Q: How does an antibody grip a mostly helical surface where methionines and small nonpolar residues lie among glutamates and arginines? It has to cover the greasy parts without leaving buried charges unpartnered. The target is a helicase-associated domain-containing protein from Bacteroidales, possibly just one domain of it.

Target sequence: MTQDEKWMLKYNEVVVFIETNHRNPSRHRLEEHDMLNWVKANRKVMNAGKMRPERVEAFGRLMALMEEYKRKNQYE

Starting antibody Fv: VH: EVQLVQSGAEVKKPGESLKISCKGSGYYFSHYLIAWVRQMPGKGLEWMGMIFPGVGFIYYSPSFQGQVTISADKSITTAYLQWSSLKASDTAMYYCARIGDNGGAALQYWGQGTLVTVSS VL: DIVMTQTPLSSPVTLGQPASISCRSSQSLVSSDGNSYLSWLQQRPGQPPRLLIYKASNRASGVPDRFSGSGAGTDFTLKISRVEAEDVGVYYCMQSLELPWTFGGGTKVEIK

Predicted structure:
């Protein structure tokens, strides 16, 4: 499996989690930390301007999705 | 349909401040990066930087770092480019452009441009 | 920064004849997925730029099939198979492999 395929599998795992559970992964649930760590690592790569172009569009949409649920959960 | 509508032409003097706008519609504004592109009179295109409004990520080309500020207001789906103190050399056409969603990392949608003229 | 070099600077062509524009990058534009992150833009007189080609060879929606892109790595070509009057303008290549994204200097296409 290529690095791009592995990246997309993890991306889809995070998206499916959010859409299925109607919330972001929680830092208070140990089994969800792998997803949060993956997001944190990729955010760091993006902030450094080093993210591969094939990932920029998808990761940006994921970050926006997570921000929407962060705000929503804050008020519930 | 995706549209980017920019604010109108500006005539300014050196030392004045300016904030120009790019309003996006027809798509989820937070989900796509917006780039700013300068075109000096009779010259080519220069990539100034970009913003990802959903997360507030901003990247400046080294040539423009510290020269301009890029920002966005998600509540009114608008990106901004601003100067604290204009120079005559800032006279140019300024475009905003949105990234596509075809995996190409290309600037698919363009605003109509804002002409900024700075003269004494 | 990746430097993009376009040739020729100006390409006068006879209506209905082909035109060919070259773009060369200072380093490979191939990403880990095997694609070259090179796009082509058209700017007609008095108009904003318009996306023609992405990932070297894919036509953007609504772009006529007389426009084609080719090349990979560092050498890229935009071809117009039969130039029409509406194709007059300046054509730019752009790389988006790494930040800052950068443009070529432009090639003016005009009818002679």
């Amino acid at each position: 499996m290529t690095q791009d395929e592995k990246w997309m599998l993890k991306y889809n795992e995070v998206v499916v989690f959010i859409e299925t559970n109607h919330r972001n992964p929680s830092r208070h649930r140990l089994e969800e930390h792998d997803m949060l760590n993956w997001v944190k690592a990729n955010r760091k790569v993006m902030n450094a301007g080093k993210m591969r172009p094939e990932r920029v569009e998808a990761f940006g949409r994921l970050m926006a999705l997570m921000e929407e649920y962060k705000r929503k959960n804050q008020y519930e | 349909e995706v549209q980017l509508v920019q604010s109108g032409a500006e005539v300014k003097k050196p030392g004045e401040s300016l904030k120009i706008s790019c309003k996006g519609s027809g798509y989820y504004f937070s989900h796509y990066l917006i780039a700013w592109v300068r075109q000096m009179p009779g010259k080519g295109l220069e990539w100034m930087g970009m913003i990802f409004p959903g997360v507030g990520f901003i990247y400046y080309s080294p040539s423009f770092q510290g020269q301009v500020t890029i920002s966005a207001d998600k509540s009114i789906t608008t990106a901004y480019l601003q100067w604290s103190s204009l120079k005559a050399s800032d006279t140019a056409m300024y475009y905003c452009a949105r990234i596509g969603d075809n995996g190409g990392a290309a600037l698919q949608y363009w605003g109509q441009g804002t002409l900024v003229t700075v003269s004494s | 920064d990746i430097v993009m070099t376009q040739t020729p600077l100006s390409s006068p062509v006879t209506l209905g004849q082909p035109a060919s524009i070259s773009c060369r990058s200072s380093q490979s534009l191939v990403s880990s997925d095997g694609n070259s992150y090179l796009s082509w833009l058209q700017q007609r007189p008095g108009q904003p730029p318009r996306l023609l080609i992405y990932k070297a060879s894919n036509r953007a929606s609504g772009v006529p099939d007389r426009f084609s892109g080719s090349g990979a790595g560092t050498d890229f070509t935009l071809k117009i198979s039969r130039v029409e009057a509406e194709d007059v303008g300046v054509y730019y290549c752009m790389q988006s492999l790494e930040l800052p994204w950068t443009f070529g200097g432009g090639t003016k296409v005009e009818i002679k």

A: All structures and binding effects here are computed with a model, not measured. Numbering is sequential along each chain and follows no antibody scheme. Each trial is made on the baseline, the best design so far, and compared with it.

Q: What comes of VH p.Val55Ile/p.Gly104Leu, in CDR-H2 and CDR-H3?

A: The pair is predicted to weaken binding. Both substitutions add hydrophobic bulk, but neither the start nor the variant is placed reliably on the target, so contacts cannot explain the loss. The start remains the baseline.

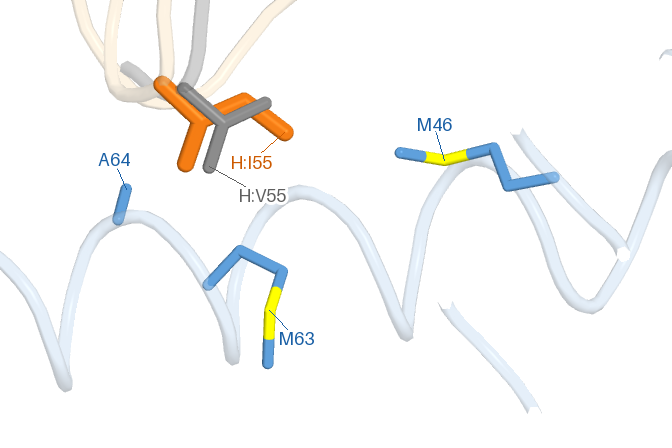
VH p.Val55Ile, with the old side chain in gray, the new one in orange, and target Met46, Met63 and Ala64 in blue. Here and below, any dashes link polar atoms that lie close in one sampled model; the discussion ignores those that don't recur across predictions.

Q: And VH p.Phe52His/VL p.Ser96Ile?

A: This trial comes out behind in the prediction and is set aside. A CDR-H2 ring becomes more polar, while a CDR-L3 hydroxyl gives way to a branched hydrocarbon. The binding mode is still uncertain, and neither substitution can be blamed alone.

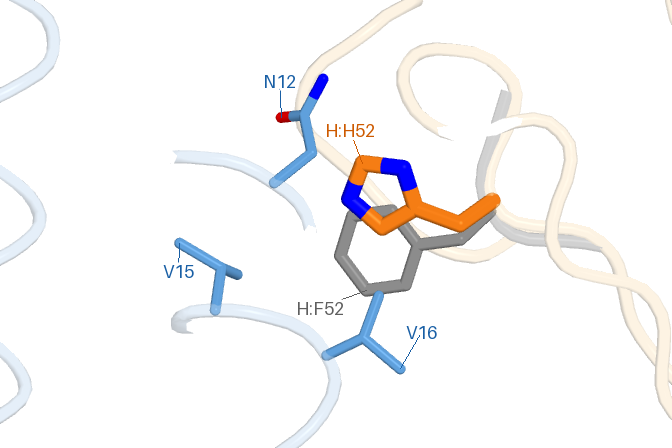
VH p.Phe52His with target Asn12, Val15 and Val16, the old binder laid onto the new pose.

Q: How does VH p.Ile99Leu fare in CDR-H3?

A: It is inferior by the score, so the baseline stands. The substitution only moves a branch point in the side chain, and there is no dependable complex to show why that matters.

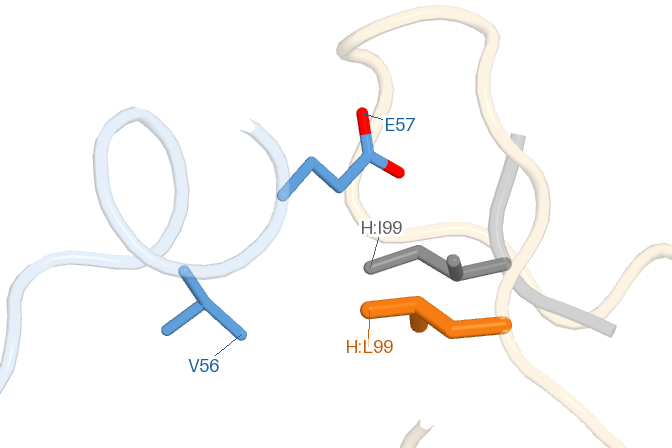
VH p.Ile99Leu with target Val56 and Glu57.

Q: What about VL p.Leu97Tyr, in CDR-L3?

A: That is a predicted gain, and it becomes the baseline. The antibody now has a credible placement, with VL Tyr97 just grazing target Pro53. Aromatic rings often sit well against proline, though so light a contact hardly explains the whole result.

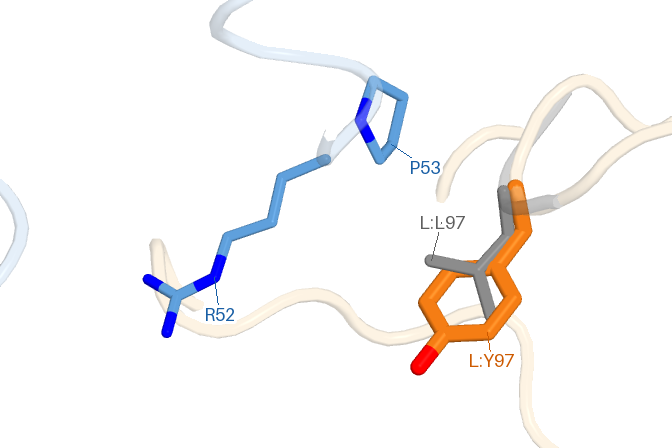
VL p.Leu97Tyr with target Arg52 and Pro53.

Q: What does VH p.Leu33Phe do in CDR-H1?

A: It is predicted to strengthen binding and is carried forward. The leucine only brushes target Val56, whereas phenylalanine rests against both Val56 and Met46, suggesting that the larger ring better reaches this nonpolar patch.

Neighbouring contacts shift too. The VH His31 backbone gains a hydrogen bond to target Arg61, VH Tyr32 settles against that arginine, and VH Phe57 meets target Met63. Meanwhile, VH Phe52 loses its contact with target Met46.

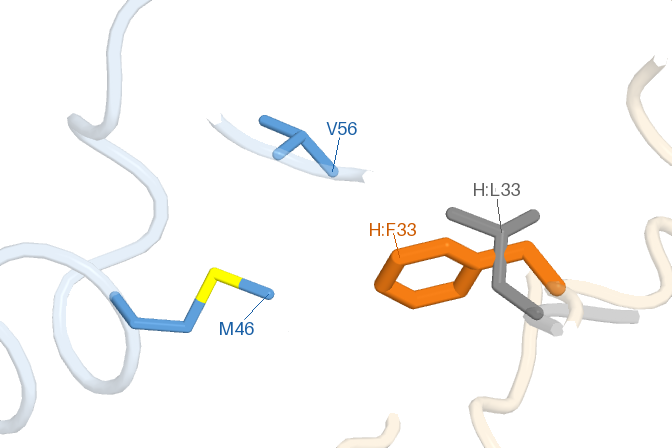
VH p.Leu33Phe with target Met46 and Val56.

Q: How does VL p.Asp33Ser, in CDR-L1, compare?

A: It brings a large predicted loss and is dropped. VL Asp33 lies against target Glu54 and makes a backbone hydrogen bond to it, despite their like charges. Serine might be expected to ease the repulsion, yet the variant has no trustworthy placement. The charge pairing alone is a poor guide here.

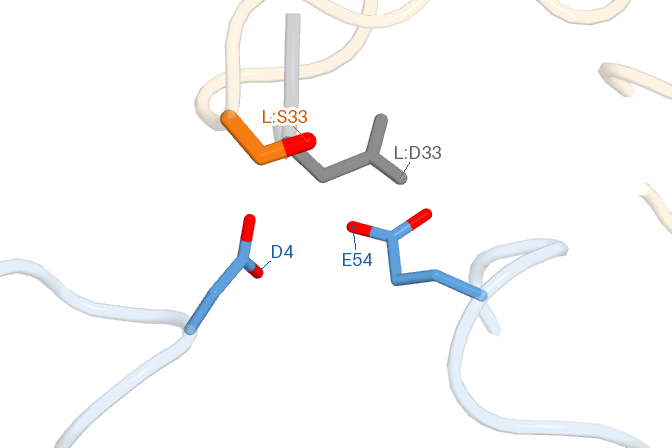
VL p.Asp33Ser with target Asp4 and Glu54.

Q: What happens with VH p.Val55Gln?

A: Binding is predicted to weaken sharply, so valine stays. In the baseline it nestles against target Met63 and Ala64, while with glutamine the docking becomes uncertain. A longer side chain ending in a polar amide probably suits that hydrophobic surface poorly.

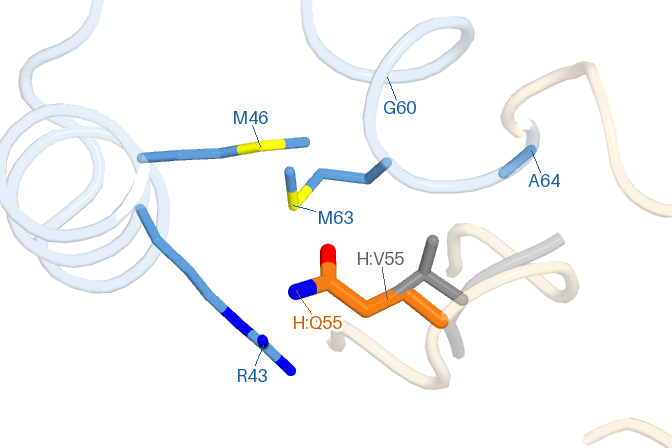
VH p.Val55Gln with target Arg43, Met46, Gly60, Met63 and Ala64.

Q: And VH p.His31Gly/VL p.Ser31His, in the first CDR of each chain?

A: Together they fall far behind in the prediction, and neither is kept. In the baseline, VH His31 leans on target Arg61 and hydrogen-bonds to it through the backbone, while VL Ser31 touches target Pro53 and hydrogen-bonds to Glu54. The variant has no clear binding mode. Removing one side chain or enlarging the other could be responsible.

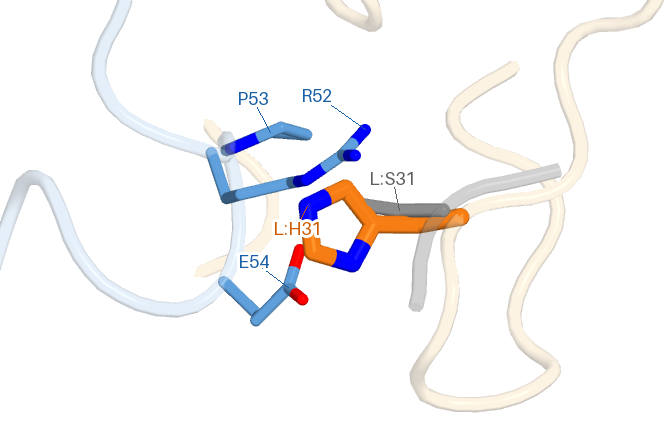
VL p.Ser31His with target Arg52, Pro53 and Glu54, the variant laid onto the earlier design's pose.

Q: What is the effect of VH p.Phe52Tyr?

A: It is predicted to be severely damaging, leaving the baseline as it is. VH Phe52 lies against target Gly60, where the lack of a side chain exposes the helix backbone. Tyrosine gives no reliable complex, perhaps because its added hydroxyl finds neither room nor a partner.

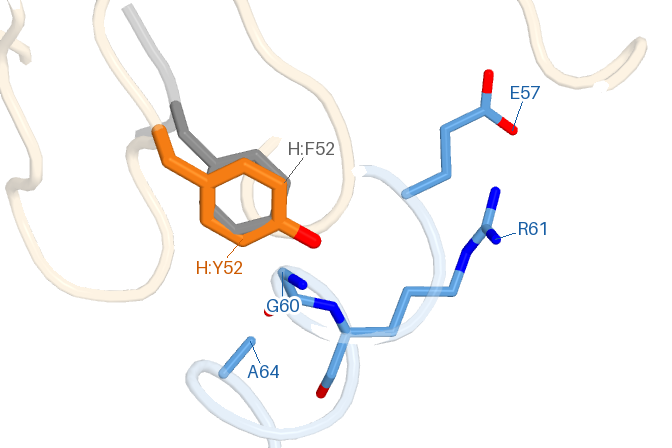
VH p.Phe52Tyr with target Glu57, Gly60, Arg61 and Ala64.

Q: How about VH p.Asp101Trp/VL p.Tyr37Glu?

A: The pair is far inferior by the score and is discarded. In the baseline, VH Asp101 of CDR-H3 forms a salt bridge with target Arg61, and VL Tyr37 of CDR-L1 covers target Pro53 and Glu54. The variant cannot be placed with confidence. Tryptophan may crowd the interface, and glutamate would put a negative charge near target Glu54, but this trial cannot separate those effects.

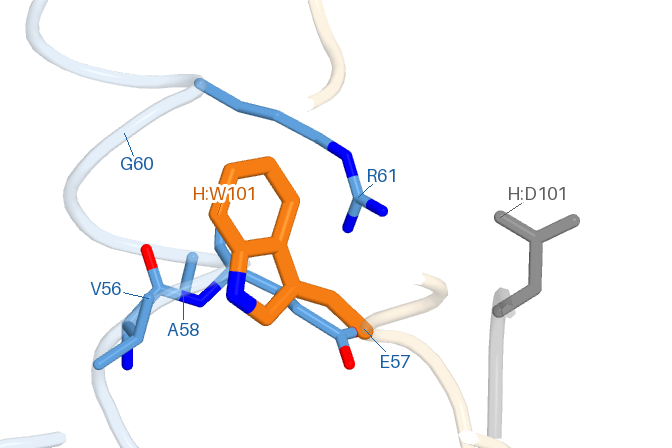
VH p.Asp101Trp with target Val56, Glu57, Ala58, Gly60 and Arg61, the variant laid onto the earlier design's pose.

Q: Where does VL p.Tyr97Arg land?

A: Behind the baseline in the prediction, so tyrosine is retained. The tyrosine only skims target Arg52 and Pro53. Arginine makes fuller contact with that proline but brings its positive charge near target Arg52, and VH Phe57 loses touch with target Met63. Repulsion plausibly outweighs the added packing.

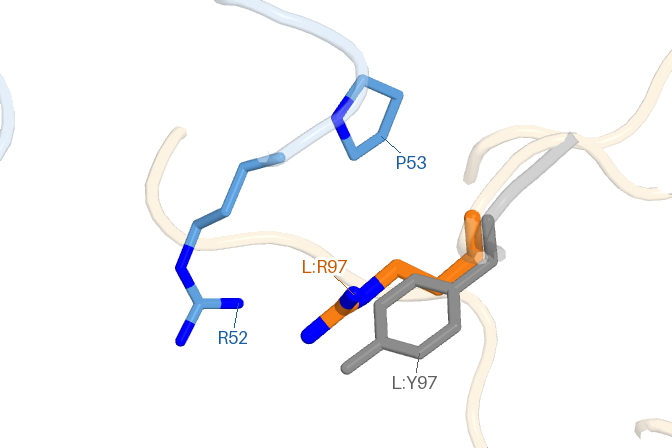
VL p.Tyr97Arg with target Arg52 and Pro53.

Q: What follows from VH p.Tyr32Trp, in CDR-H1?

A: A large predicted loss, and the baseline holds. VH Tyr32 lies along target Arg61, whereas the tryptophan variant has no convincing placement. Either ring can pack against arginine in principle, so the bulkier indole may simply not fit here.

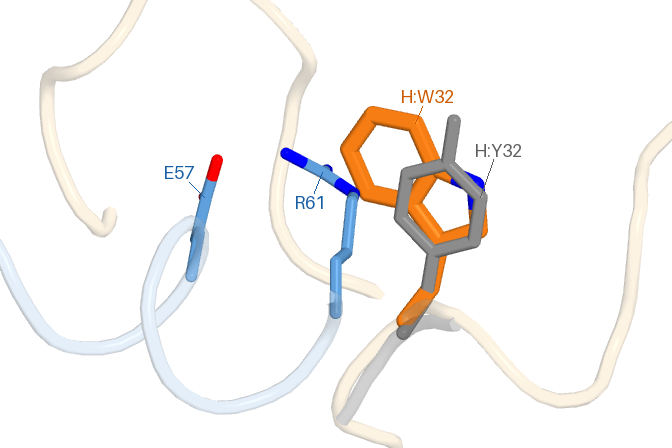
VH p.Tyr32Trp with target Glu57 and Arg61.

Q: And VH p.Phe52Leu?

A: It is predicted to strengthen binding greatly and becomes the baseline. Leucine rests on target Gly60 just as phenylalanine does, and the contact changes appear elsewhere. VH Asn102 and Gly104 gain backbone hydrogen bonds to target Glu57, and VH His31 now touches target Ala64.

In exchange, target Arg61 loses its hydrogen bond with the VH His31 backbone and its salt bridge with VH Asp101, and VH Phe57 parts from target Met63. One reading is that a smaller, nonpolar residue lets CDR-H3 settle around the target glutamate. That would fit the predicted losses with tyrosine and, less directly, with histidine in its paired trial.

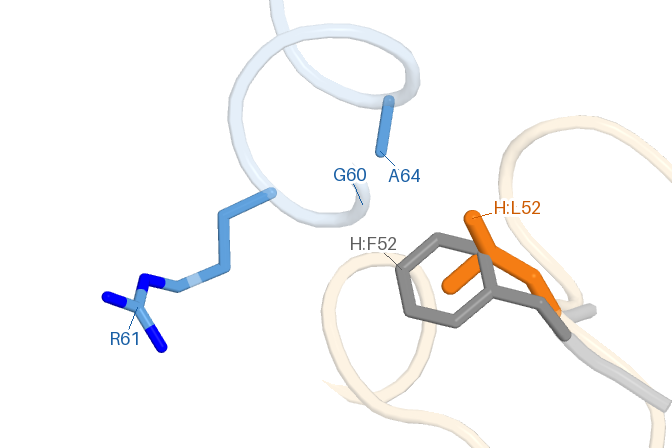
VH p.Phe52Leu with target Gly60, Arg61 and Ala64.

Q: What does the prediction make of VH p.Gly104Gln?

A: It is inferior by the score, so glycine stays. The backbone hydrogen bond from VH Gly104 to target Glu57 gives way to a glancing contact, and VH Ala105 loses its own bond to that glutamate. Glycine probably permits a loop shape, or a closeness of approach, that glutamine hinders.

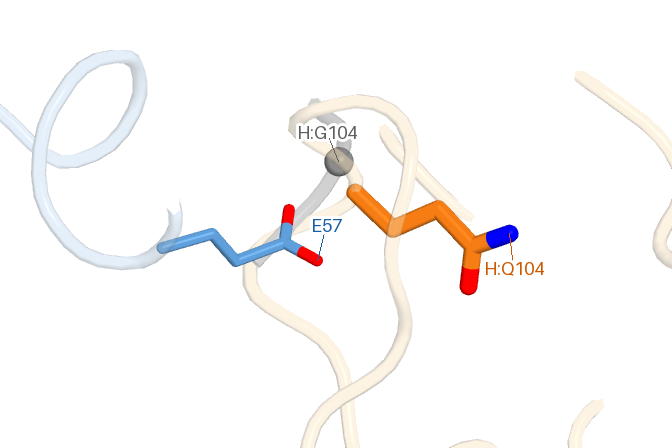
VH p.Gly104Gln with target Glu57.

Q: How does VH p.Phe57Met/p.Ile99Leu turn out?

A: The pair is predicted to be advantageous, and both substitutions are kept. In CDR-H2, VH Met57 preserves the phenylalanine's contacts with target Met46 and Asn47 and also reaches Met63. VH Ile99 packs against target Glu57, whereas leucine only grazes Val56 and Glu57.

The flexible methionine is a tempting explanation, since VH p.Ile99Leu alone is a predicted loss on the starting design. That background differs, however, and the methionine is never tried alone, so the credit belongs to the pair.

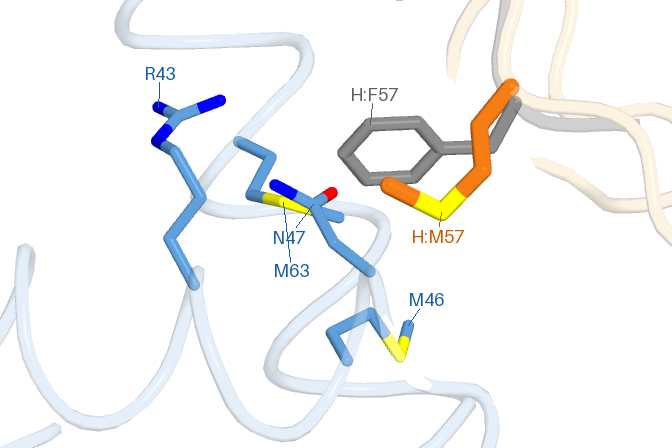
VH p.Phe57Met with target Arg43, Met46, Asn47 and Met63.

Q: Which design is best overall?

A: The one carrying VH p.Leu33Phe/p.Phe52Leu/p.Phe57Met/p.Ile99Leu and VL p.Leu97Tyr. It comes out far ahead of the start in the prediction and has a confidently modelled interface, though whether it really binds is unknown.

Its sequence: VH: EVQLVQSGAEVKKPGESLKISCKGSGYYFSHYFIAWVRQMPGKGLEWMGMILPGVGMIYYSPSFQGQVTISADKSITTAYLQWSSLKASDTAMYYCARLGDNGGAALQYWGQGTLVTVSS VL: DIVMTQTPLSSPVTLGQPASISCRSSQSLVSSDGNSYLSWLQQRPGQPPRLLIYKASNRASGVPDRFSGSGAGTDFTLKISRVEAEDVGVYYCMQSYELPWTFGGGTKVEIK

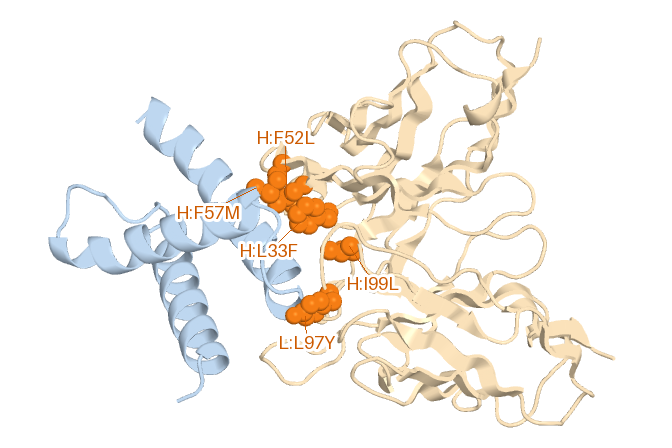
The whole final complex, with the target in pale blue, the binder in pale orange, and side chains that differ from the start as orange spheres.

Q: What does this target want from a binder?

A: The predictions favor well-fitted nonpolar side chains over target Met46, Val56, Gly60, Met63 and Ala64. That means an aromatic ring at VH Phe33, compact aliphatic groups at VH Leu52 and Val55, and perhaps a flexible chain at VH Met57. Target Glu57 is held by backbone hydrogen bonds from VH Asn102 through Ala105, with glycine preferred to glutamine at VH position 104.

Around that core, VH Tyr28 and His31 hydrogen-bond to target Glu68. VL Tyr37 and Tyr97 supply rings against target Pro53, and the small, polar VL Ser31 and Ser32 hydrogen-bond to target Glu54.

The predictions argue against aromatic rings at VH position 52, glutamine at VH position 55, tryptophan at VH position 32, and a positive charge beside target Arg52. They also favor keeping VL Asp33 over serine, even though it sits near a like charge.